# Fitting a minibinder to ribosome-binding factor A

How can a small helical protein cover greasy side chains while satisfying the charged and polar groups around them? This site on ribosome-binding factor A from Mycoplasmatota poses that problem, with leucines and isoleucines lying among threonines, lysines, arginines and glutamates.

Target sequence: MPSIQHKRKEAAYLRAVSNIVLEEITNANVSLPTVTDAKLSNDGSHLNVYVTFSKNKEKSLEALIGTEGFVRSRLATIKVQRIVPAVHFKIDESADKGQRINNILEEIKNERKS

Starting binder, 76 residues: SRREELKAQAYEIMRMPLPTEDEAFHALRIIVYLRDPAMLEPLRRFLENLQNNPNISPSFREAGQELYEYLVEELQ

A model of the two together, with the target as the first chain:
Amino acid sequence: MPSIQHKRKEAAYLRAVSNIVLEEITNANVSLPTVTDAKLSNDGSHLNVYVTFSKNKEKSLEALIGTEGFVRSRLATIKVQRIVPAVHFKIDESADKGQRINNILEEIKNERKS
Amino acid sequence: SRREELKAQAYEIMRMPLPTEDEAFHALRIIVYLRDPAMLEPLRRFLENLQNNPNISPSFREAGQELYEYLVEELQ
Repeated sequence: MPSIQHKRKEAAYLRAVSNIVLEEITNANVSLPTVTDAKLSNDGSHLNVYVTFSKNKEKSLEALIGTEGFVRSRLATIKVQRIVPAVHFKIDESADKGQRINNILEEIKNERKS
Repeated sequence: SRREELKAQAYEIMRMPLPTEDEAFHALRIIVYLRDPAMLEPLRRFLENLQNNPNISPSFREAGQELYEYLVEELQ
């Protein structure tokens, strides 16, 4: 089971990567990219970032994947853990759309504690 | 500016008669990012309009309302 500290790290990364995508990813080939969740591997070396797009999911994902190195470099500027995880964008294929919003709630509640 | 561009995107979505869940979620993400209290009343109306939108699941509407209520408390 993931620890409380692990979940706090995931919330911090969810907030950071969501903001980076909104603010920095302006490529016209990426149609309204929105981060829905972030999952950190047990050893902290990999961050799976789940996203949705308004259209052209395959083309948008391909373009967004090209930015993984840039996003990782931006994550290096925040103090979440000692190592900076490699970033992996994936399409969010979950059926529970309400959970995406609940992830935002957990993110902003965690923000108050940090 | 990017912030004004994002705000415009959110308002454009909120004016749509039948946004998809992905579009609605994008607007919510922008509102959370901007933390602009002036967007709260437009958000309230948007969520109210989603109640009869066939593109929007009940779980999305319920969680969206919870997010709105949290933002009202936090920003006011």

All structures and effects on binding described here come from computational prediction, and none from a laboratory measurement. Each candidate mutates the working design, the best binder so far, and replaces it only by ranking higher.

## 1. F25I and L71K

Binder F25, in helix 2, rests against target T34, T36, R100, I101 and I104, while binder L71, in helix 4, grazes target I108. What happens when they become isoleucine and lysine?

The candidate ranks far lower, and the prediction cannot place it reliably. Isoleucine may underfill the ring's space, or lysine may bring charge into a greasy region. The pair does not separate these explanations.

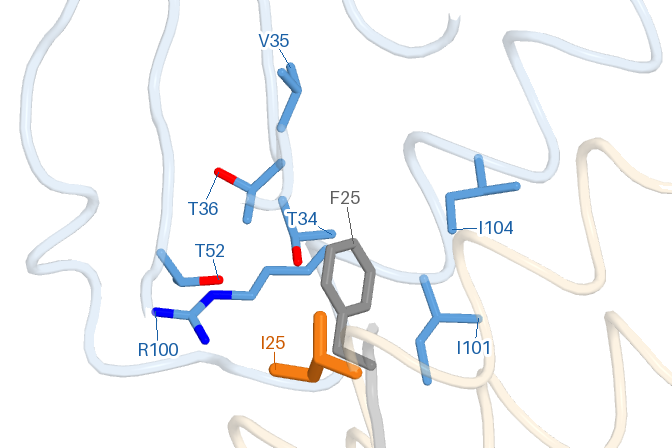
F25I laid onto the earlier pose near target T34, R100, I101 and I104, with the old side chain gray, the new one orange and target residues blue. Only one of the repeated predictions is pictured each time, with dashes for its possible hydrogen bonds; the text goes by what most predictions agree on, which may be fewer bonds.

## 2. R2S and H26A

Binder R2, in helix 1, hydrogen-bonds to the backbone of target L22 and touches target E23 and T26. Binder H26, in helix 2, meets target L32 and hydrogen-bonds to target T34. Does shortening both matter?

The ranking is essentially unchanged, so neither mutation is kept. S2 has no lasting contact, and A26 retains only target L32. Both lost hydrogen bonds appear dispensable here.

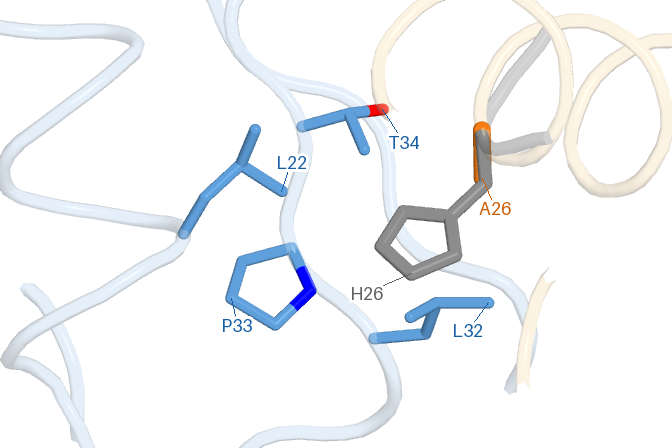
H26A beside target L32 and T34.

## 3. R2S, Y33R and S59E

Binder R2 reaches target L22, E23 and T26. Binder Y33, in helix 2, covers target N19, L22 and E23, hydrogen-bonding to the last. Binder S59, in helix 4, hydrogen-bonds to the backbone of target G98. How does this redistribution of charge fare?

It comes out far behind in the prediction, with no dependable placement. Since R2S is tolerated in candidate 2, suspicion falls on losing the tyrosine ring or crowding glutamate against the target backbone.

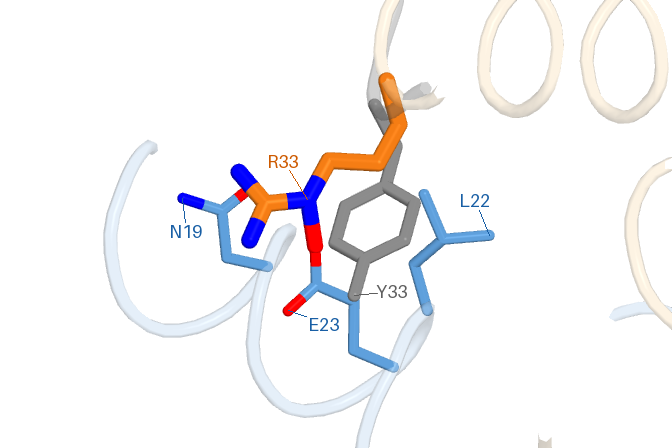
Y33R with target N19, L22 and E23.

## 4. E21D

Binder E21, in helix 2, lies against target K97. What does removing one methylene do?

The predicted effect is positive, and E21D enters the working design. D21 still touches target K97, so the contacts do not explain the gain. Possibly the shorter acid gives up less freedom beside the lysine.

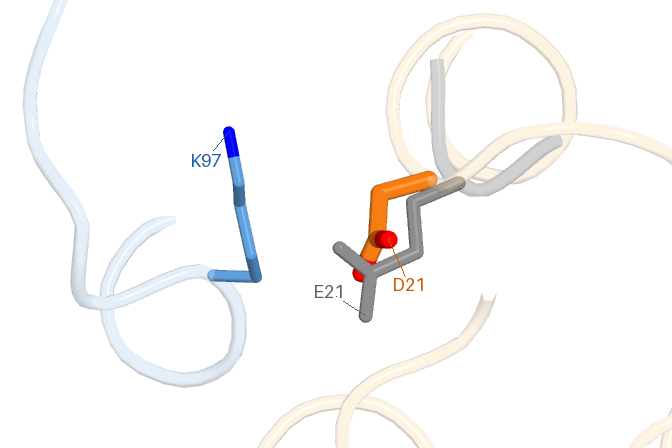
E21D beside target K97.

## 5. R2D and S59T

Binder R2 and S59 hydrogen-bond to the target backbone at L22 and G98, respectively. What follows from reversing one's charge and branching the other?

This candidate ranks far lower and has no well-defined pose. Aspartate may repel target E23, or threonine's extra methyl may not fit beside target G98. Either could be responsible.

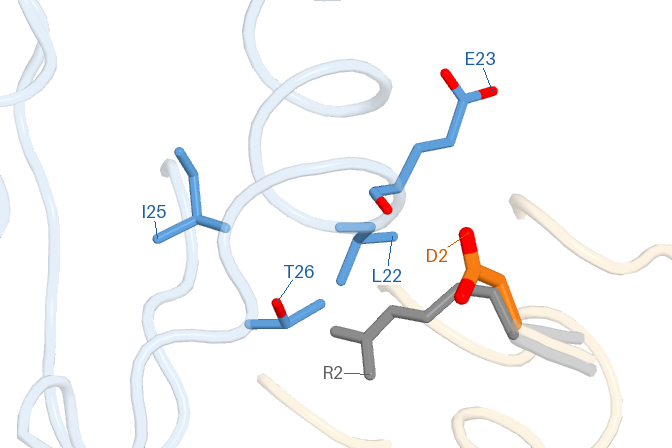
R2D laid onto the earlier pose near target L22, E23 and T26.

## 6. R35K and Y70F

Binder R35, in a loop, forms a salt bridge with target E111. Binder Y70, in helix 4, lies across target L105, I108 and K109. Do close chemical relatives change the ranking?

The candidate comes out about level, and the working design stays. K35 keeps the salt bridge and F70 the same neighbors, suggesting that positive charge and an aromatic ring are what count.

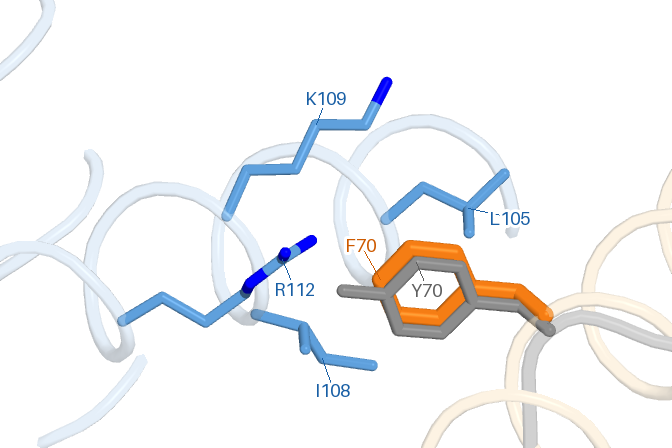
Y70F against target L105, I108 and K109.

## 7. H26Y, Y33V and E66K

Binder H26 contacts target L32 and T34, binder Y33 covers target N19, L22 and E23, and binder E66, in helix 4, leans on target L105. Where do these mutations leave the design?

They leave it far behind in the prediction. Y26 reaches target L22, L32 and P33 but lacks the hydrogen bond to T34. V33 loses target N19 and the hydrogen bond to target E23, while K66 only brushes target N102 and L105. The added bulk may be a poor trade for those interactions, though no mutation is isolated.

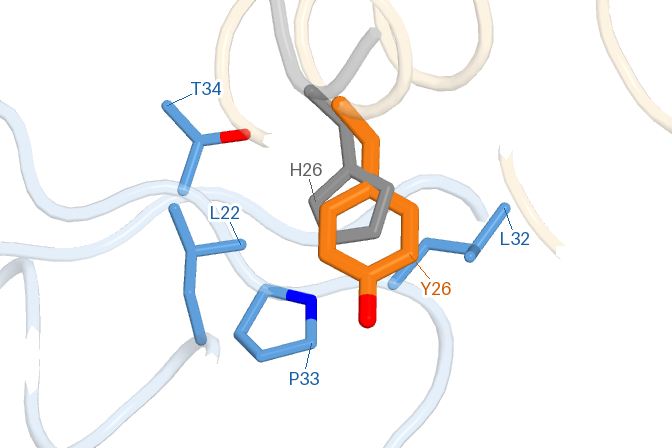
H26Y among target L22, L32, P33 and T34.

## 8. H26P and A63S

Binder H26 touches target L32 and hydrogen-bonds to target T34. Binder A63, in helix 4, sits against target G98 and I101. What do proline and serine do in these helices?

The candidate ranks higher, and both mutations are carried forward. P26 rests on target T34, and binder F25 gains target V35. S63 keeps alanine's contacts and adds hydrogen bonds to target N102 and the G98 backbone. A small hydroxyl plausibly suits this tight, partly polar spot, although proline may contribute too.

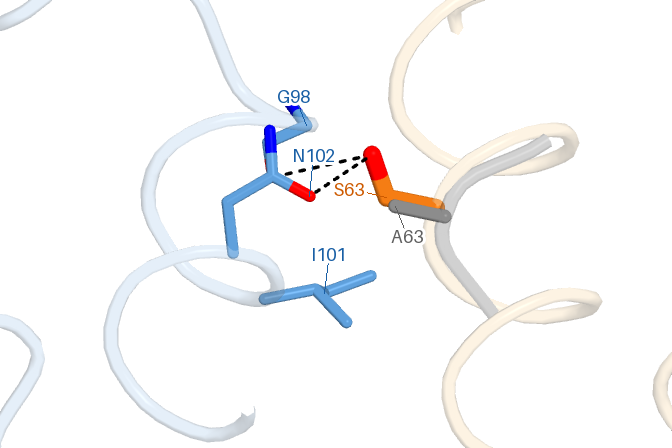
A63S beside target G98, I101 and N102.

## 9. T20D, L34V and E66K

Binder T20, in a loop, and L34, in helix 2, have no persistent target partners, and binder E66 now only skims target N102 and L105. Do such peripheral positions matter?

The candidate comes out ahead in the prediction, and all three mutations join the working design. D20 and V34 remain without partners, and K66 grazes target L105. Elsewhere, binder E23 meets target S54 and binder S57 meets target K97, while binder D22 loses a salt bridge to that lysine. The mutated residues' contacts do not explain the gain, which may be indirect.

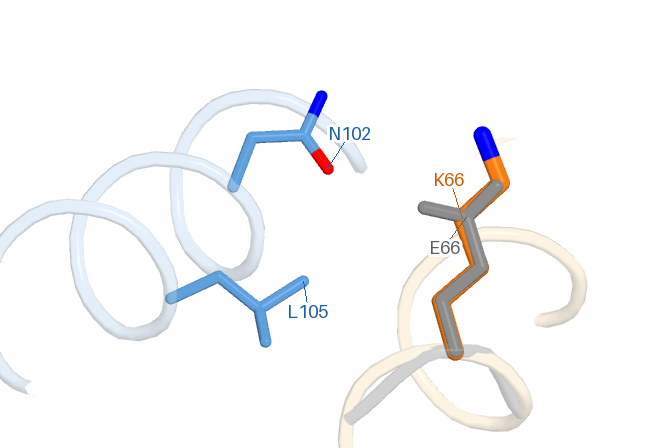
E66K near target N102 and L105.

## 10. F25Y

Binder F25 now nestles among target T34, V35, T36, T52, R100, I101 and I104. What does adding a hydroxyl do?

The predicted effect is neutral, so F25 stays. Y25 hydrogen-bonds to the backbone of target V35 but loses target I101, and binder E23 leaves target S54. These changes may cancel out.

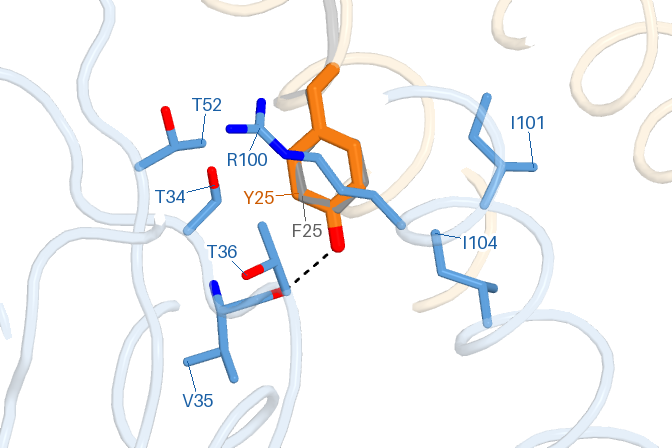
F25Y among target T34, V35, T52, I101 and I104.

## 11. P26R, N49R and G64A

Binder P26 touches target T34, binder N49 in helix 3 has no regular target contact, and binder G64 in helix 4 just reaches target I101. How do larger side chains fare?

The predicted effect is strongly negative, and no trustworthy complex emerges. Arginine at 26 might crowd the interface, or the other mutations might disturb the binder's own packing, but there are no contacts to settle this.

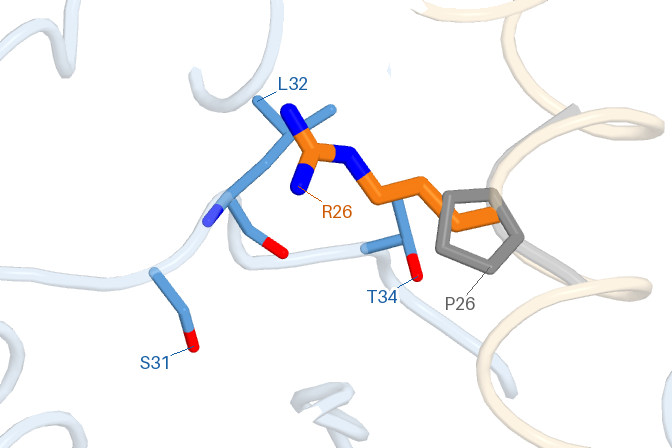
P26R laid onto the earlier pose near target S31, L32 and T34.

## 12. F60L and Y70Q

In helix 4, binder F60 covers target K97 and I101, and binder Y70 covers target L105, I108 and K109. What happens without these rings?

The candidate ranks lower. L60 keeps both neighbors, but Q70 loses target K109. Binder D22 switches its salt bridge from target R100 to K97, binder F25 loses target V35 and T52, and binder D21 gains a backbone hydrogen bond to target K97 while nearing the like-charged target D96. One or both rings probably help seat the wider interface.

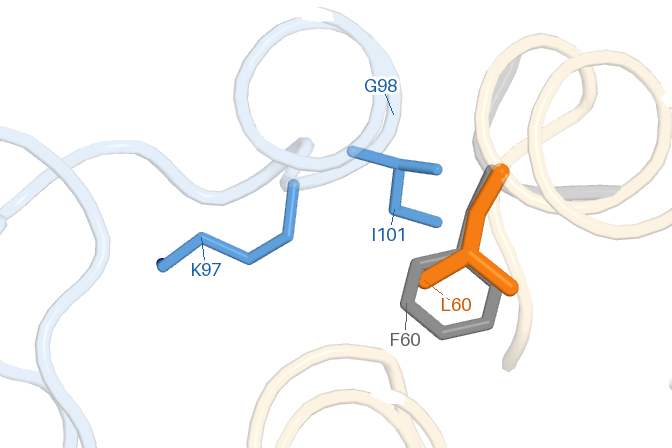
F60L beside target K97, G98 and I101.

## 13. D21E and Y33V

Binder D21 touches target K97, and binder Y33 spans target N19, L22 and E23. What comes of lengthening the acid and replacing the ring with valine?

This pair comes out behind in the prediction. Both positions keep their neighbors, but V33 cannot hydrogen-bond to target E23, and binder F25 loses target V35 and T52. Undoing candidate 4 probably accounts for some of the loss, leaving valine's share uncertain.

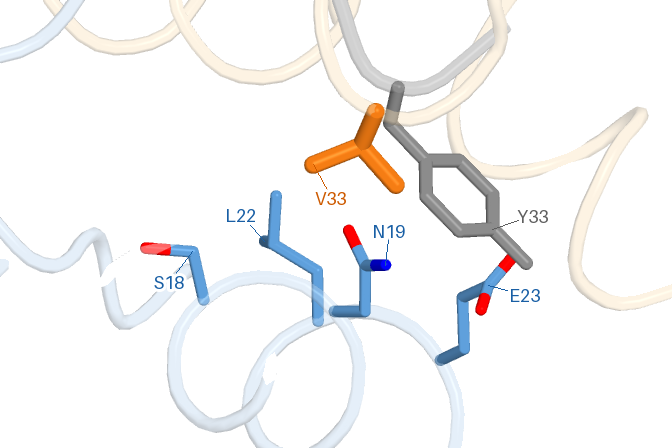
Y33V with target N19, L22 and E23.

## 14. F60Y, L71I and E74V

Along helix 4, binder F60 meets target K97 and I101, binder L71 grazes target I108, and binder E74 forms a salt bridge with target R112. How does this trio of mutations rank?

It ranks far lower. None of the new residues holds a target contact, and binder F25, L28 and R29 also lose interactions. Valine cannot pair with arginine, and tyrosine's hydroxyl may fit poorly, so helix 4 may loosen for several reasons.

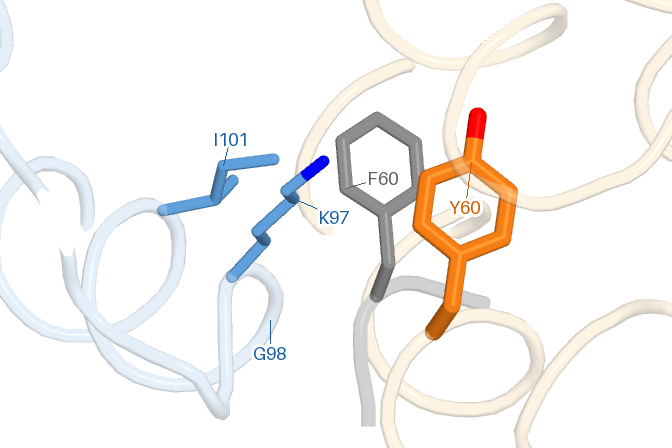
F60Y with target K97, G98 and I101.

## 15. R2M, E23N and E74D

Binder R2 hydrogen-bonds to the backbone of target L22, binder E23 in helix 2 touches target S54, and binder E74 pairs with target R112. What if two charges go and the third sits on a shorter side chain?

The candidate falls far behind in the prediction, without a credible pose. Aspartate may fall short of target R112. Candidate 14 also alters binder E74, but neither tests it alone.

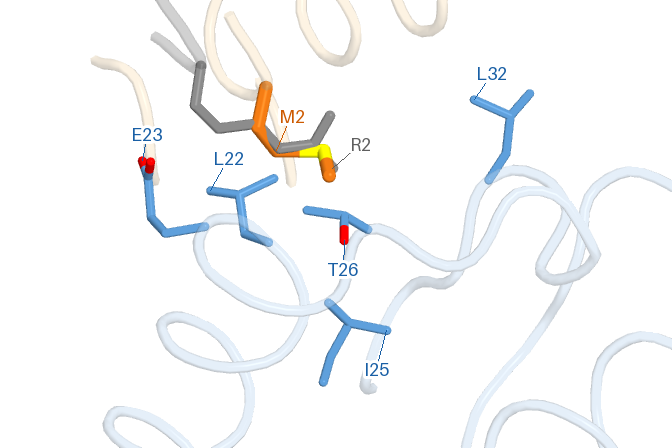
R2M laid onto the earlier pose near target L22, E23 and T26.

## 16. L67F

Binder L67, in helix 4, fits against target I101, I104 and L105. How does this greasy patch receive a larger hydrophobic residue?

The predicted effect is strongly negative. The binder shifts, and F67 meets target L105 and E106. Binder D21 loses target K97, and binder D22 loses its salt bridge to target R100. This mutation alone causes the drop, probably because the rigid ring cannot fit leucine's space.

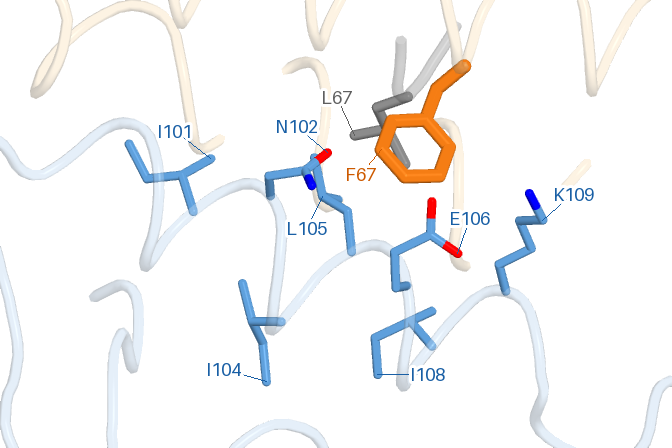
L67F near target I101, I104, L105 and E106.

## The resulting design

The best design overall carries T20D, E21D, H26P, L34V, A63S and E66K. It ranks far higher than the start, and its interface is predicted with confidence.

Final sequence: SRREELKAQAYEIMRMPLPDDDEAFPALRIIVYVRDPAMLEPLRRFLENLQNNPNISPSFRESGQKLYEYLVEELQ

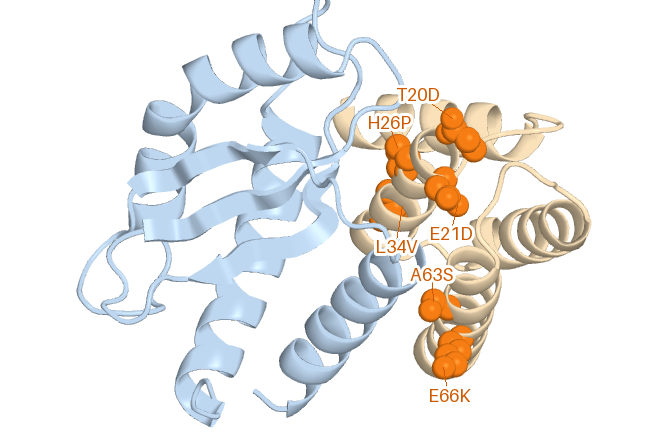
The final complex, with the target pale blue, the binder pale orange and side chains that differ from the start as orange spheres.

## What this target wants

The predictions favor a closely fitted hydrophobic face against target I101, I104, L105 and I108. On the binder, that means leucine at 67 and aromatic rings at 25, 60 and 70, with phenylalanine or tyrosine tolerated at 25 and 70. Binder L28, V32 and R29 also sit in this interface, R29 making hydrogen bonds and a salt bridge, but no candidate tests them.

Around that face, the favored binder has aspartate at 21 beside target K97, serines at 59 and 63 near target G98, proline at 26 on target T34, tyrosine at 33 by target E23, and glutamate at 74 opposite target R112. Of these, only the aspartate is supported by a single mutation.

The clearest thing to avoid is a bulky ring at binder position 67. With less certainty, because the mutations come in groups, the predictions also disfavor removing the interface's phenylalanine and tyrosine rings, enlarging S59 or replacing E74.